Designing a minibinder against a Bacteroidota thioredoxin family protein

How does a small protein hold on to a surface that is part strand and part helix? An open strand offers backbone hydrogen bonds, but water offers them too, so a binder must also bury nonpolar surface and accommodate the charged and polar groups nearby. That is the problem posed by this site on a thioredoxin family protein from Bacteroidota.

The target, possibly one domain of the full protein: MQKLFFVLFLSFSSVCMHSQGSLEWHTNLTQAAQISMEQKKPLLMFFTGSDWCGWCIRLQKEVFKTDSFYTWANENVILVELDYPRRTPQDEKIKAQNEQIQQMFQIRGYPTVWFVNPEKTPQDKINLSGLGSIGYEAGGSEKWIESANAIIKKVK

The starting 66-residue minibinder: GESDERIQVFLLDADEFLRLKAELFRRAGAKSPEEQERVTRQFLNAYFRFQQQFFRFLRRFRRRRQ

A model of the two together, with the target as the first chain:
Amino acid sequence: MQKLFFVLFLSFSSVCMHSQGSLEWHTNLTQAAQISMEQKKPLLMFFTGSDWCGWCIRLQKEVFKTDSFYTWANENVILVELDYPRRTPQDEKIKAQNEQIQQMFQIRGYPTVWFVNPEKTPQDKINLSGLGSIGYEAGGSEKWIESANAIIKKVK
Amino acid sequence: GESDERIQVFLLDADEFLRLKAELFRRAGAKSPEEQERVTRQFLNAYFRFQQQFFRFLRRFRRRRQ
Repeated sequence: MQKLFFVLFLSFSSVCMHSQGSLEWHTNLTQAAQISMEQKKPLLMFFTGSDWCGWCIRLQKEVFKTDSFYTWANENVILVELDYPRRTPQDEKIKAQNEQIQQMFQIRGYPTVWFVNPEKTPQDKINLSGLGSIGYEAGGSEKWIESANAIIKKVK
Repeated sequence: GESDERIQVFLLDADEFLRLKAELFRRAGAKSPEEQERVTRQFLNAYFRFQQQFFRFLRRFRRRRQ
């Protein structure tokens, strides 16, 4: 009994630690879309400039790097980073992917966050349906999350 | 109205898009980075507009169902 209780305690602790390990920001949109469809969670598409965008850094600090966002995001969305660096080298396939999506979503400013439902077509292509977008919002992570929920939870 | 329209796009596979860009550059004689960016932007704008007309057609078709 004591040895079995010890084993169960250690296993539970390991699971909890893995659950708190990290938020996964995908850079491959096709893979993220597959996970989104499998888990039935919309994409959160973060359009950013990692080496030049000051307002993007503020959004990350004030929202994306908070405990409340960590908990909310793990339950509600699949996170995708769409980066547009000016001085940092980028993988050619990721660059081409991001170029396409920036133009198709008509991105005019940074940060922009799009909430998107992917679905697979009969031709094994991916259709992306935009649910709505948010930029930077002051007032902290809880306020930003309320705006995000208003977008993703109105789709019923 | 326009407020009822959502962005809907078909995602191009990255390898397919890279091959398409190479063909576009060849046909346009686009050799400089600036010309290649212009040709790419023109294609993506046309592709986006074509897709939006397709989705508008589907929405009208769905509404006419009943």

Every structure and outcome here is computed, so all that is said about binding is prediction rather than measurement.

In the starting model, binder residues 7 to 11 run alongside the target's strand from Ile126 to Gly130, and the binder's helices lie against the target helix spanning Glu92 to Phe105. Each mutant carries swaps in the binder and is compared with the parent, the best design up to that point.

1. Would p.Ile7Phe with p.Leu18Asp be a step backward? Yes, predicted binding worsens greatly. In the parent, Ile7 rests against the target's Phe105 and Trp114, and Leu18 against its Glu92 and Ala96. The mutant cannot be placed reliably. A rigid ring may fit poorly at position 7, or aspartate may be repelled by the target's Glu92, but the pair does not separate these possibilities.

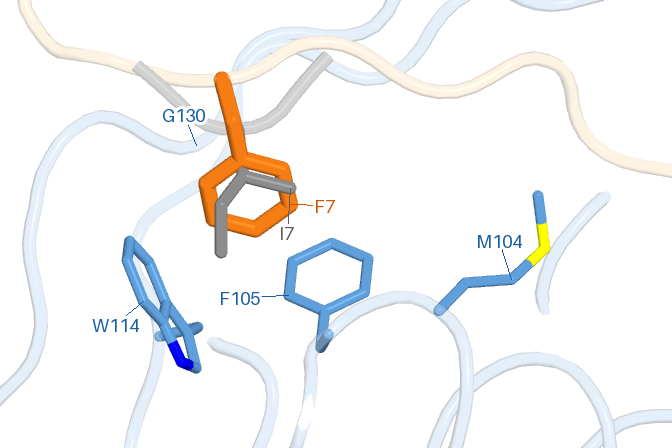
Binder p.Ile7Phe, with the old side chain gray, the new one orange, and target Met104, Phe105, Trp114 and Gly130 blue. Each close-up shows one of several predicted models, with close polar atoms joined by dashes; some don't hold up in repeat predictions, and the text doesn't count them.

2. What impact does p.Ile7Leu alone have on binding strength? Predicted strength increases, and this mutant becomes the parent. Leucine keeps the contacts with target Phe105 and Trp114 and the backbone hydrogen bond to target Gly130, while binder Leu18 newly reaches target Lys93. Leucine branches farther from the backbone than isoleucine, which may suit these aromatic rings, although its unchanged partners leave the reason uncertain.

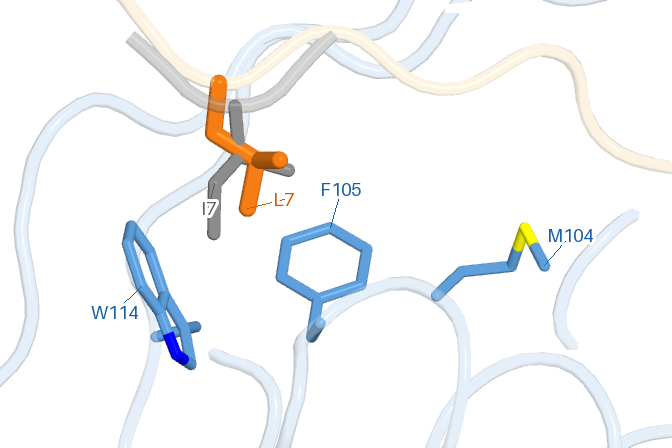
Binder p.Ile7Leu beside target Met104, Phe105 and Trp114.

3. Could you tell me whether p.Arg6Gln with p.Leu7Met weakens or strengthens the grip? It weakens the predicted grip. Arg6 lies against target Gly130, whereas glutamine only grazes the target from Ser129 to Leu131. Methionine retains leucine's partners, but binder Phe55 loses target Asn127. The shorter side chain at 6 or the more flexible one at 7 could be responsible.

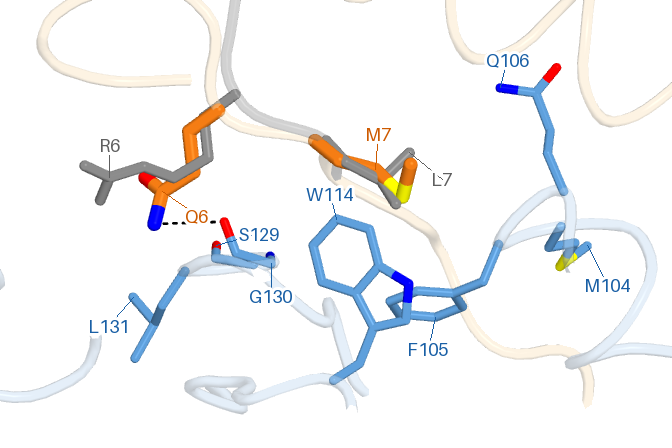
Binder p.Arg6Gln and p.Leu7Met near target Phe105, Trp114, Ser129, Gly130 and Leu131.

4. Does p.Leu7Lys with p.Phe17Leu disrupt association with the target? Yes, modelled association suffers. Lysine keeps the backbone bond to target Gly130 but gives up target Phe105 and Trp114, while Leu17 meets target Ala96 and Gln100 just as phenylalanine does. The likely cost is trading a nonpolar contact for a charged side chain that prefers water, though the smaller residue at 17 may contribute.

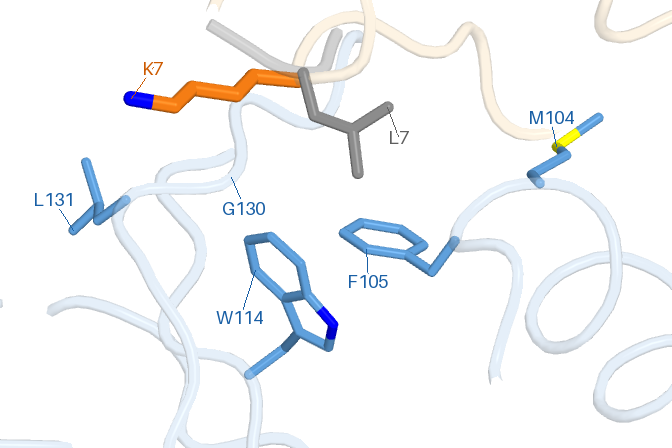
Binder p.Leu7Lys with target Phe105, Trp114 and Gly130.

5. Does p.Leu12Gln weaken or strengthen binding? It weakens predicted binding sharply. The parent's Leu12 touches target Gln100 and hydrogen-bonds to it through the backbone, and the mutant has no dependable bound structure. Glutamine has the same backbone atoms to offer, so the bond alone cannot explain this. Perhaps leucine helps steady the loop between the binder's strand and first helix.

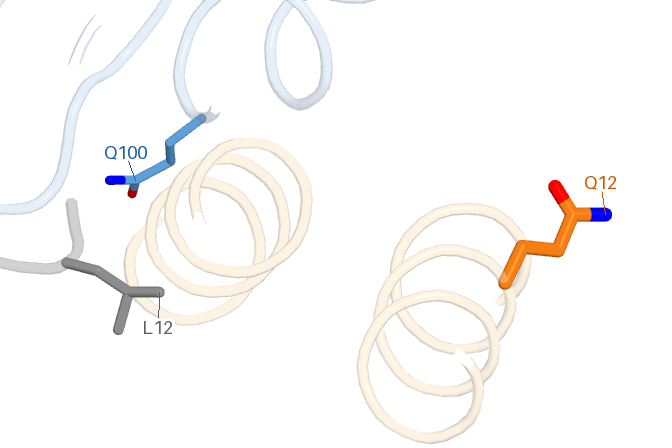
Binder p.Leu12Gln, overlaid on the parent's pose, beside target Gln100.

6. In which direction does p.Glu5Asp with p.Tyr47Leu push binding? Upward, by prediction, and both swaps enter the parent. Neither acid at position 5 has a lasting partner on the target, and Leu47 sits against target Met104 as tyrosine does. A compact aliphatic side chain could suit that methionine, but the contacts show no clear cause, and neither swap is tested alone.

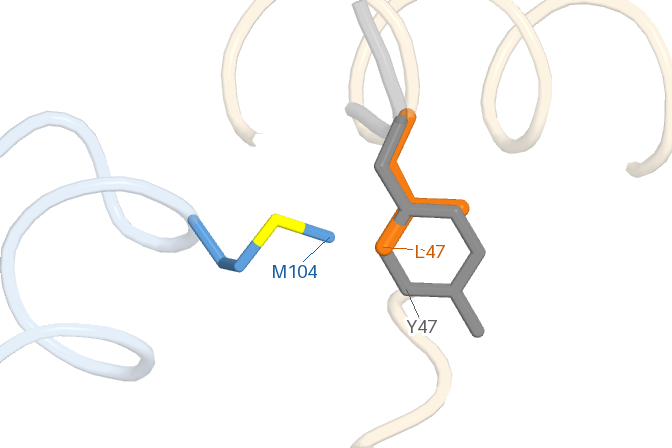
Binder p.Tyr47Leu next to target Met104.

7. Would p.Leu12Ser with p.Asn45Tyr set the binder back? Yes, a long way back in the prediction. In the parent, the Leu12 backbone bonds to target Gln100 and Asn45 bonds to target Gln103, while the mutant's placement is uncertain. Another polar residue at 12 fits the idea that this loop benefits from leucine, but replacing a small amide with a bulky ring at 45 could also hurt.

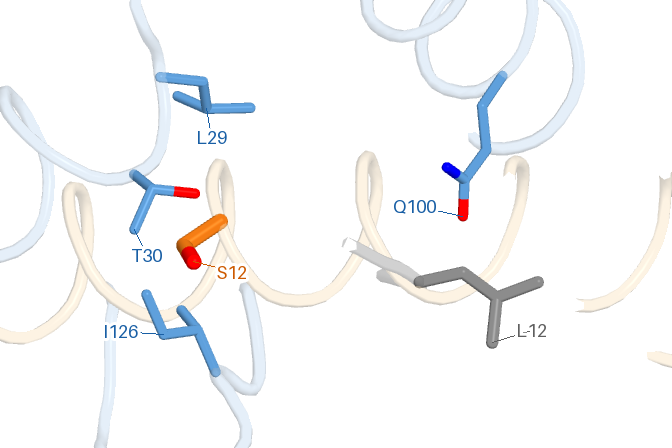
Binder p.Leu12Ser, superimposed on the parent's pose, with target Leu29, Thr30, Gln100 and Ile126.

8. What does p.Val9Ile with p.Phe10Gln do to binding strength? Computed strength rises, and both swaps are carried forward. Ile9 keeps valine's contacts with target Met104, Phe105 and Leu128 and its backbone bond to Leu128. Where Phe10 lies on target Thr121 and Asn127, glutamine touches target Lys125 and hydrogen-bonds to Asn127. Binder Leu11 loses contact with target Leu128. Neighboring strand residues point opposite ways, so an extra carbon may fill the nonpolar side while an amide suits the polar side. Either or both could supply the gain.

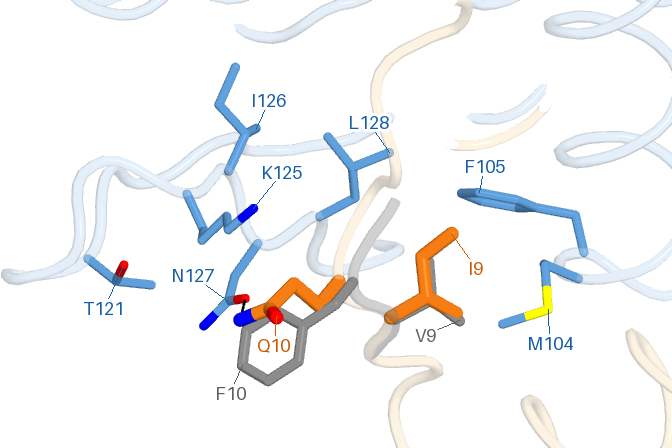
Binder p.Val9Ile and p.Phe10Gln among target Met104, Phe105, Thr121, Lys125, Asn127 and Leu128.

9. Can you say whether p.Ile9Ala loosens or tightens the grip? It loosens the predicted grip greatly. Alanine keeps the backbone bond to target Leu128 and still touches target Met104, but its side chain reaches neither Phe105 nor Leu128. Binder Ala14 also loses target Lys93, and new contacts from binder Thr40 and Leu44 to target Glu99 do not compensate. Strand pairing appears to need nonpolar bulk beside it.

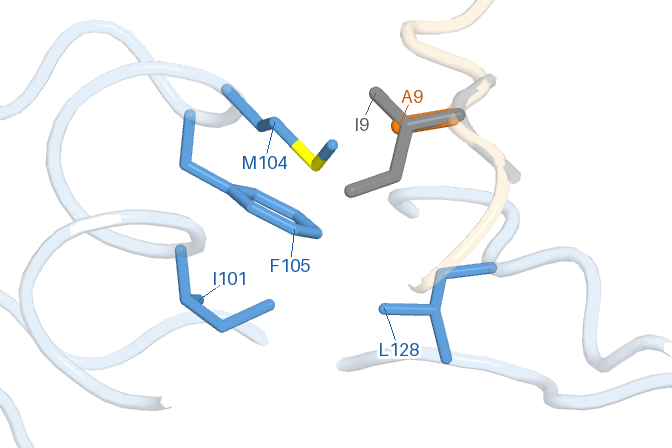
Binder p.Ile9Ala facing target Ile101, Met104, Phe105 and Leu128.

10. Does p.Leu7Ile with p.Gln51Asn disrupt association? No, predicted association is about the same, and the parent stays. Isoleucine keeps leucine's partners, and Asn51 settles against target Met104, which glutamine only brushes. Binder Gln8 loses target Ser129, and binder Leu12 no longer rests against target Gln100. Leucine's earlier advantage may be offset by the swap at 51, or may depend on the surrounding sequence.

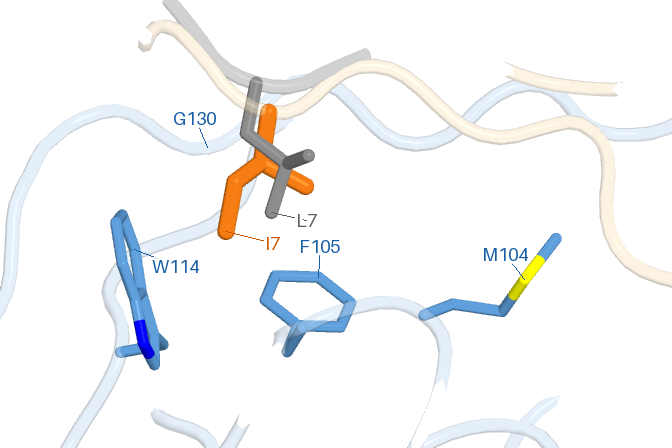
Binder p.Leu7Ile with target Met104, Phe105, Trp114 and Gly130.

11. Does p.Gln10Asn with p.Leu12Gln strengthen or weaken binding? It weakens it in the model. The shorter Asn10 still bonds to target Asn127 but loses target Lys125. Contacts also lapse between binder Gln8 and target Ser129, binder Ile9 and target Leu128, and binder Asn45 and target Gln103. Notice that Gln12 here preserves leucine's contact and backbone bond with target Gln100. Glutamine can therefore occupy this position, and any benefit from leucine is probably subtler than a particular contact.

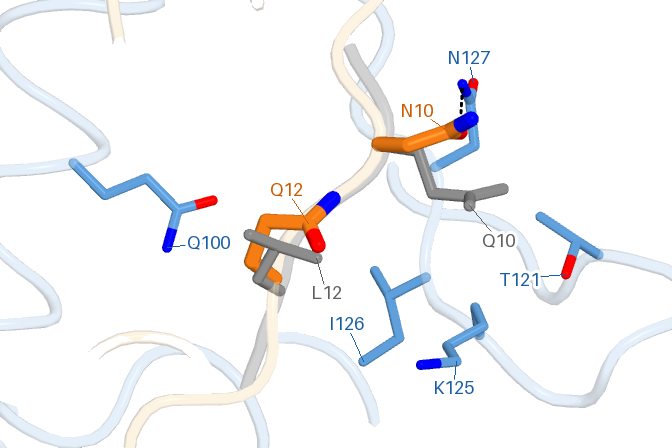
Binder p.Gln10Asn and p.Leu12Gln near target Gln100, Lys125 and Asn127.

12. Which way does p.Leu11Arg with p.Phe55Leu push binding? Steeply downward, the prediction says. The parent's Leu11 nestles against target Leu29 and Ile101 while its backbone pairs with target Ile126, and Phe55 covers target Asn127. No trustworthy complex emerges for the mutant. Burying arginine's charge among aliphatic side chains would be costly, although the lost ring at 55 may share the blame.

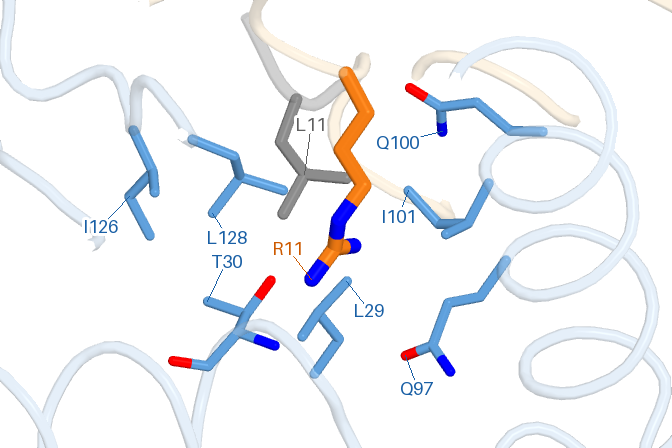
Binder p.Leu11Arg, set onto the parent's pose, among target Leu29, Ile101, Ile126 and Leu128.

13. Would p.Asp15Asn with p.Arg41Met be a step backward? No, the prediction is more like standing still, and neither swap is kept. Asn15 replaces the salt bridge to target Lys93 with a hydrogen bond, and Met41 lies against target Gln103, which arginine only skims. Binder Thr40 and Leu44 gain target Glu99, binder Gln51 gains target Met104, and binder Ala14 loses target Lys93. The salt bridge may be worth little, or the gains may balance its loss.

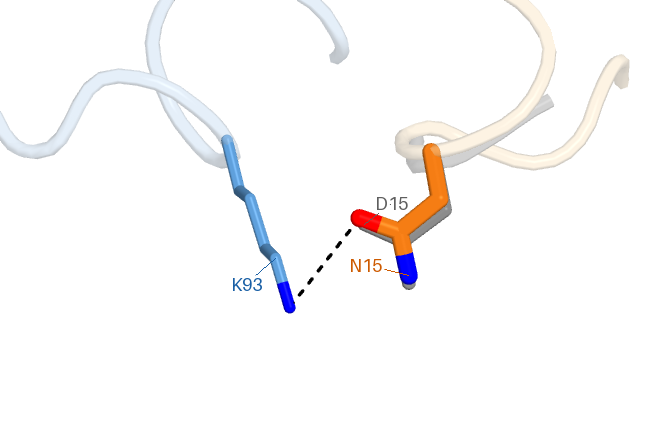
Binder p.Asp15Asn beside target Lys93.

14. How does p.Arg65Ala affect binding strength? Predicted strength is essentially unaffected, so the parent stands. Neither residue makes steady contact with the target from this end of the binder's second helix, and a new contact between binder Thr40 and target Glu99 brings no evident benefit. A side chain away from the interface presumably has little to lose.

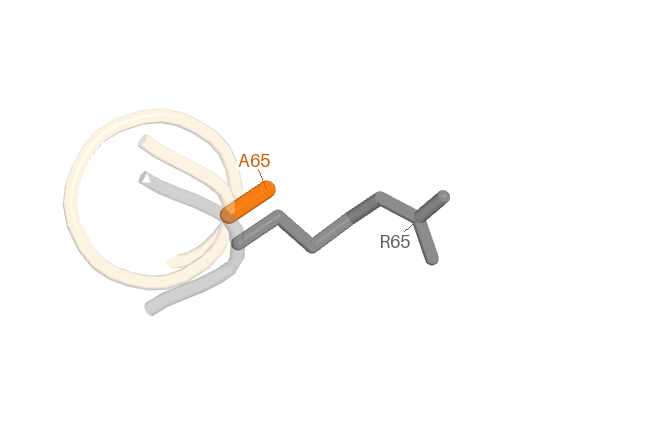
Binder p.Arg65Ala, with no target residue near enough to draw.

15. Could you advise whether p.Arg6Pro with p.Gln10Phe weakens or strengthens the grip? The modelled grip weakens. Proline loses arginine's contact with target Gly130. Phenylalanine returns to target Thr121 and Asn127, giving up the hydrogen bond to Asn127 and the contact with target Lys125, while binder Thr40 gains target Glu99. This fits a preference for glutamine at 10, but proline also restricts the backbone leading into the strand.

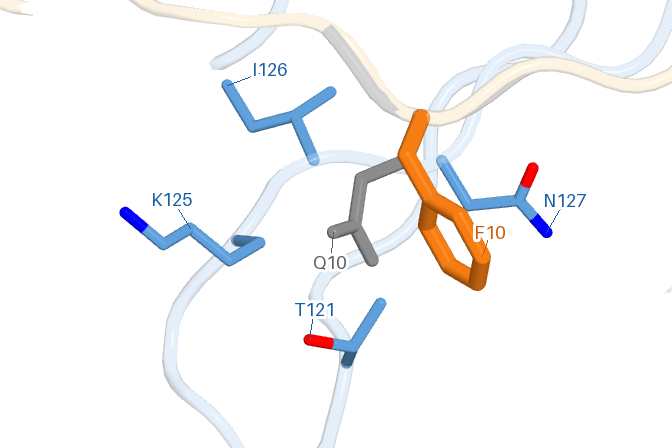
Binder p.Gln10Phe with target Thr121, Lys125, Ile126 and Asn127.

16. Does p.Leu11Asn disrupt association? Yes, predicted association is badly disrupted. Leucine lies against target Leu29 and Ile101 and pairs with the backbone of target Ile126, whereas the asparagine mutant finds no reliable position. This swap stands alone, so the loss belongs to position 11. Asparagine is close to leucine in shape, which suggests that polarity is the trouble, as it may be for arginine.

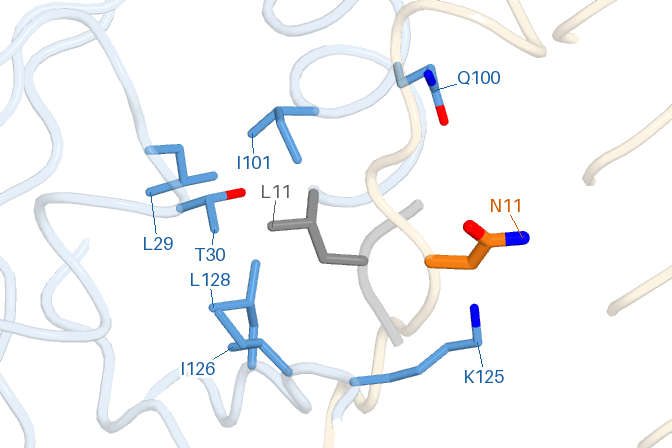
Binder p.Leu11Asn, overlaid on the parent's pose, near target Leu29, Ile101, Ile126 and Leu128.

17. Does p.Glu16Met with p.Phe55Tyr weaken or strengthen binding? It weakens computed binding. Methionine forfeits the salt bridge to target Lys125 and finds no steady partner. Tyr55 hydrogen-bonds to target Asn127, as does binder Gln8, while binder Gln10 loses its bond there. Binder Ile9 loses side-chain contact with target Leu128, and binder Leu11 shifts from target Leu29 toward Gln100 and Met104. The missing charge or competition for Asn127 could each unsettle the strand.

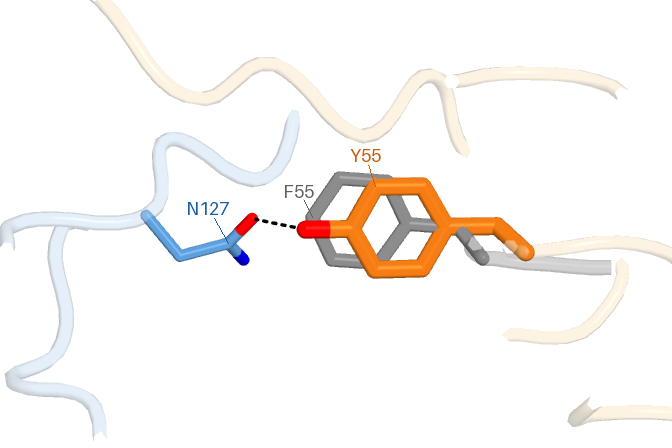
Binder p.Phe55Tyr beside target Asn127.

The best design overall is mutant 8, which carries p.Glu5Asp, p.Ile7Leu, p.Val9Ile, p.Phe10Gln and p.Tyr47Leu. It is predicted to bind far better than the starting design, and its interface is modelled with confidence.

Its sequence: GESDDRLQIQLLDADEFLRLKAELFRRAGAKSPEEQERVTRQFLNALFRFQQQFFRFLRRFRRRRQ

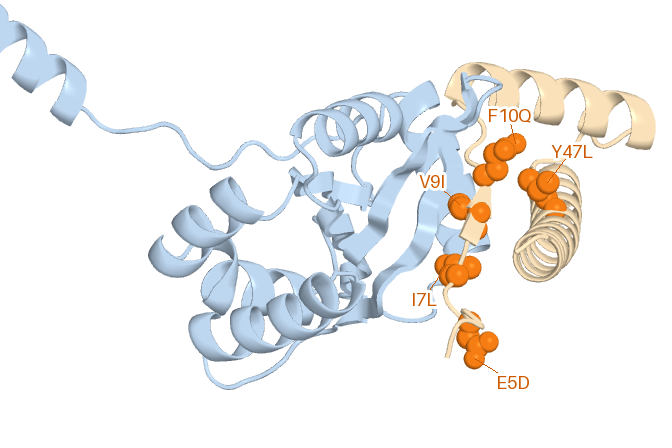
The final complex, with the target pale blue, the binder pale orange, and side chains that differ from the start as orange spheres.

So what does this target want? The predictions favor a binder strand whose positions 7, 9 and 11 pair with the target's backbone and carry branched nonpolar side chains. That means leucine or isoleucine at 7 for target Phe105 and Trp114, isoleucine at 9 for target Met104, Phe105 and Leu128, and leucine at 11 for target Leu29 and Ile101. They also favor leucine at 12, beside target Gln100.

On evidence from paired swaps only, they lean toward binder Gln10 for target Asn127, binder Arg6 for target Gly130, binder Glu16 for target Lys125, and binder Leu47 for target Met104. Binder positions 15, 41, 51 and 65 appear tolerant of the swaps tried. Above all, the predictions argue against shrinking position 9 to alanine or placing polar or charged side chains at 11 and 12, and more tentatively against a charge at 7.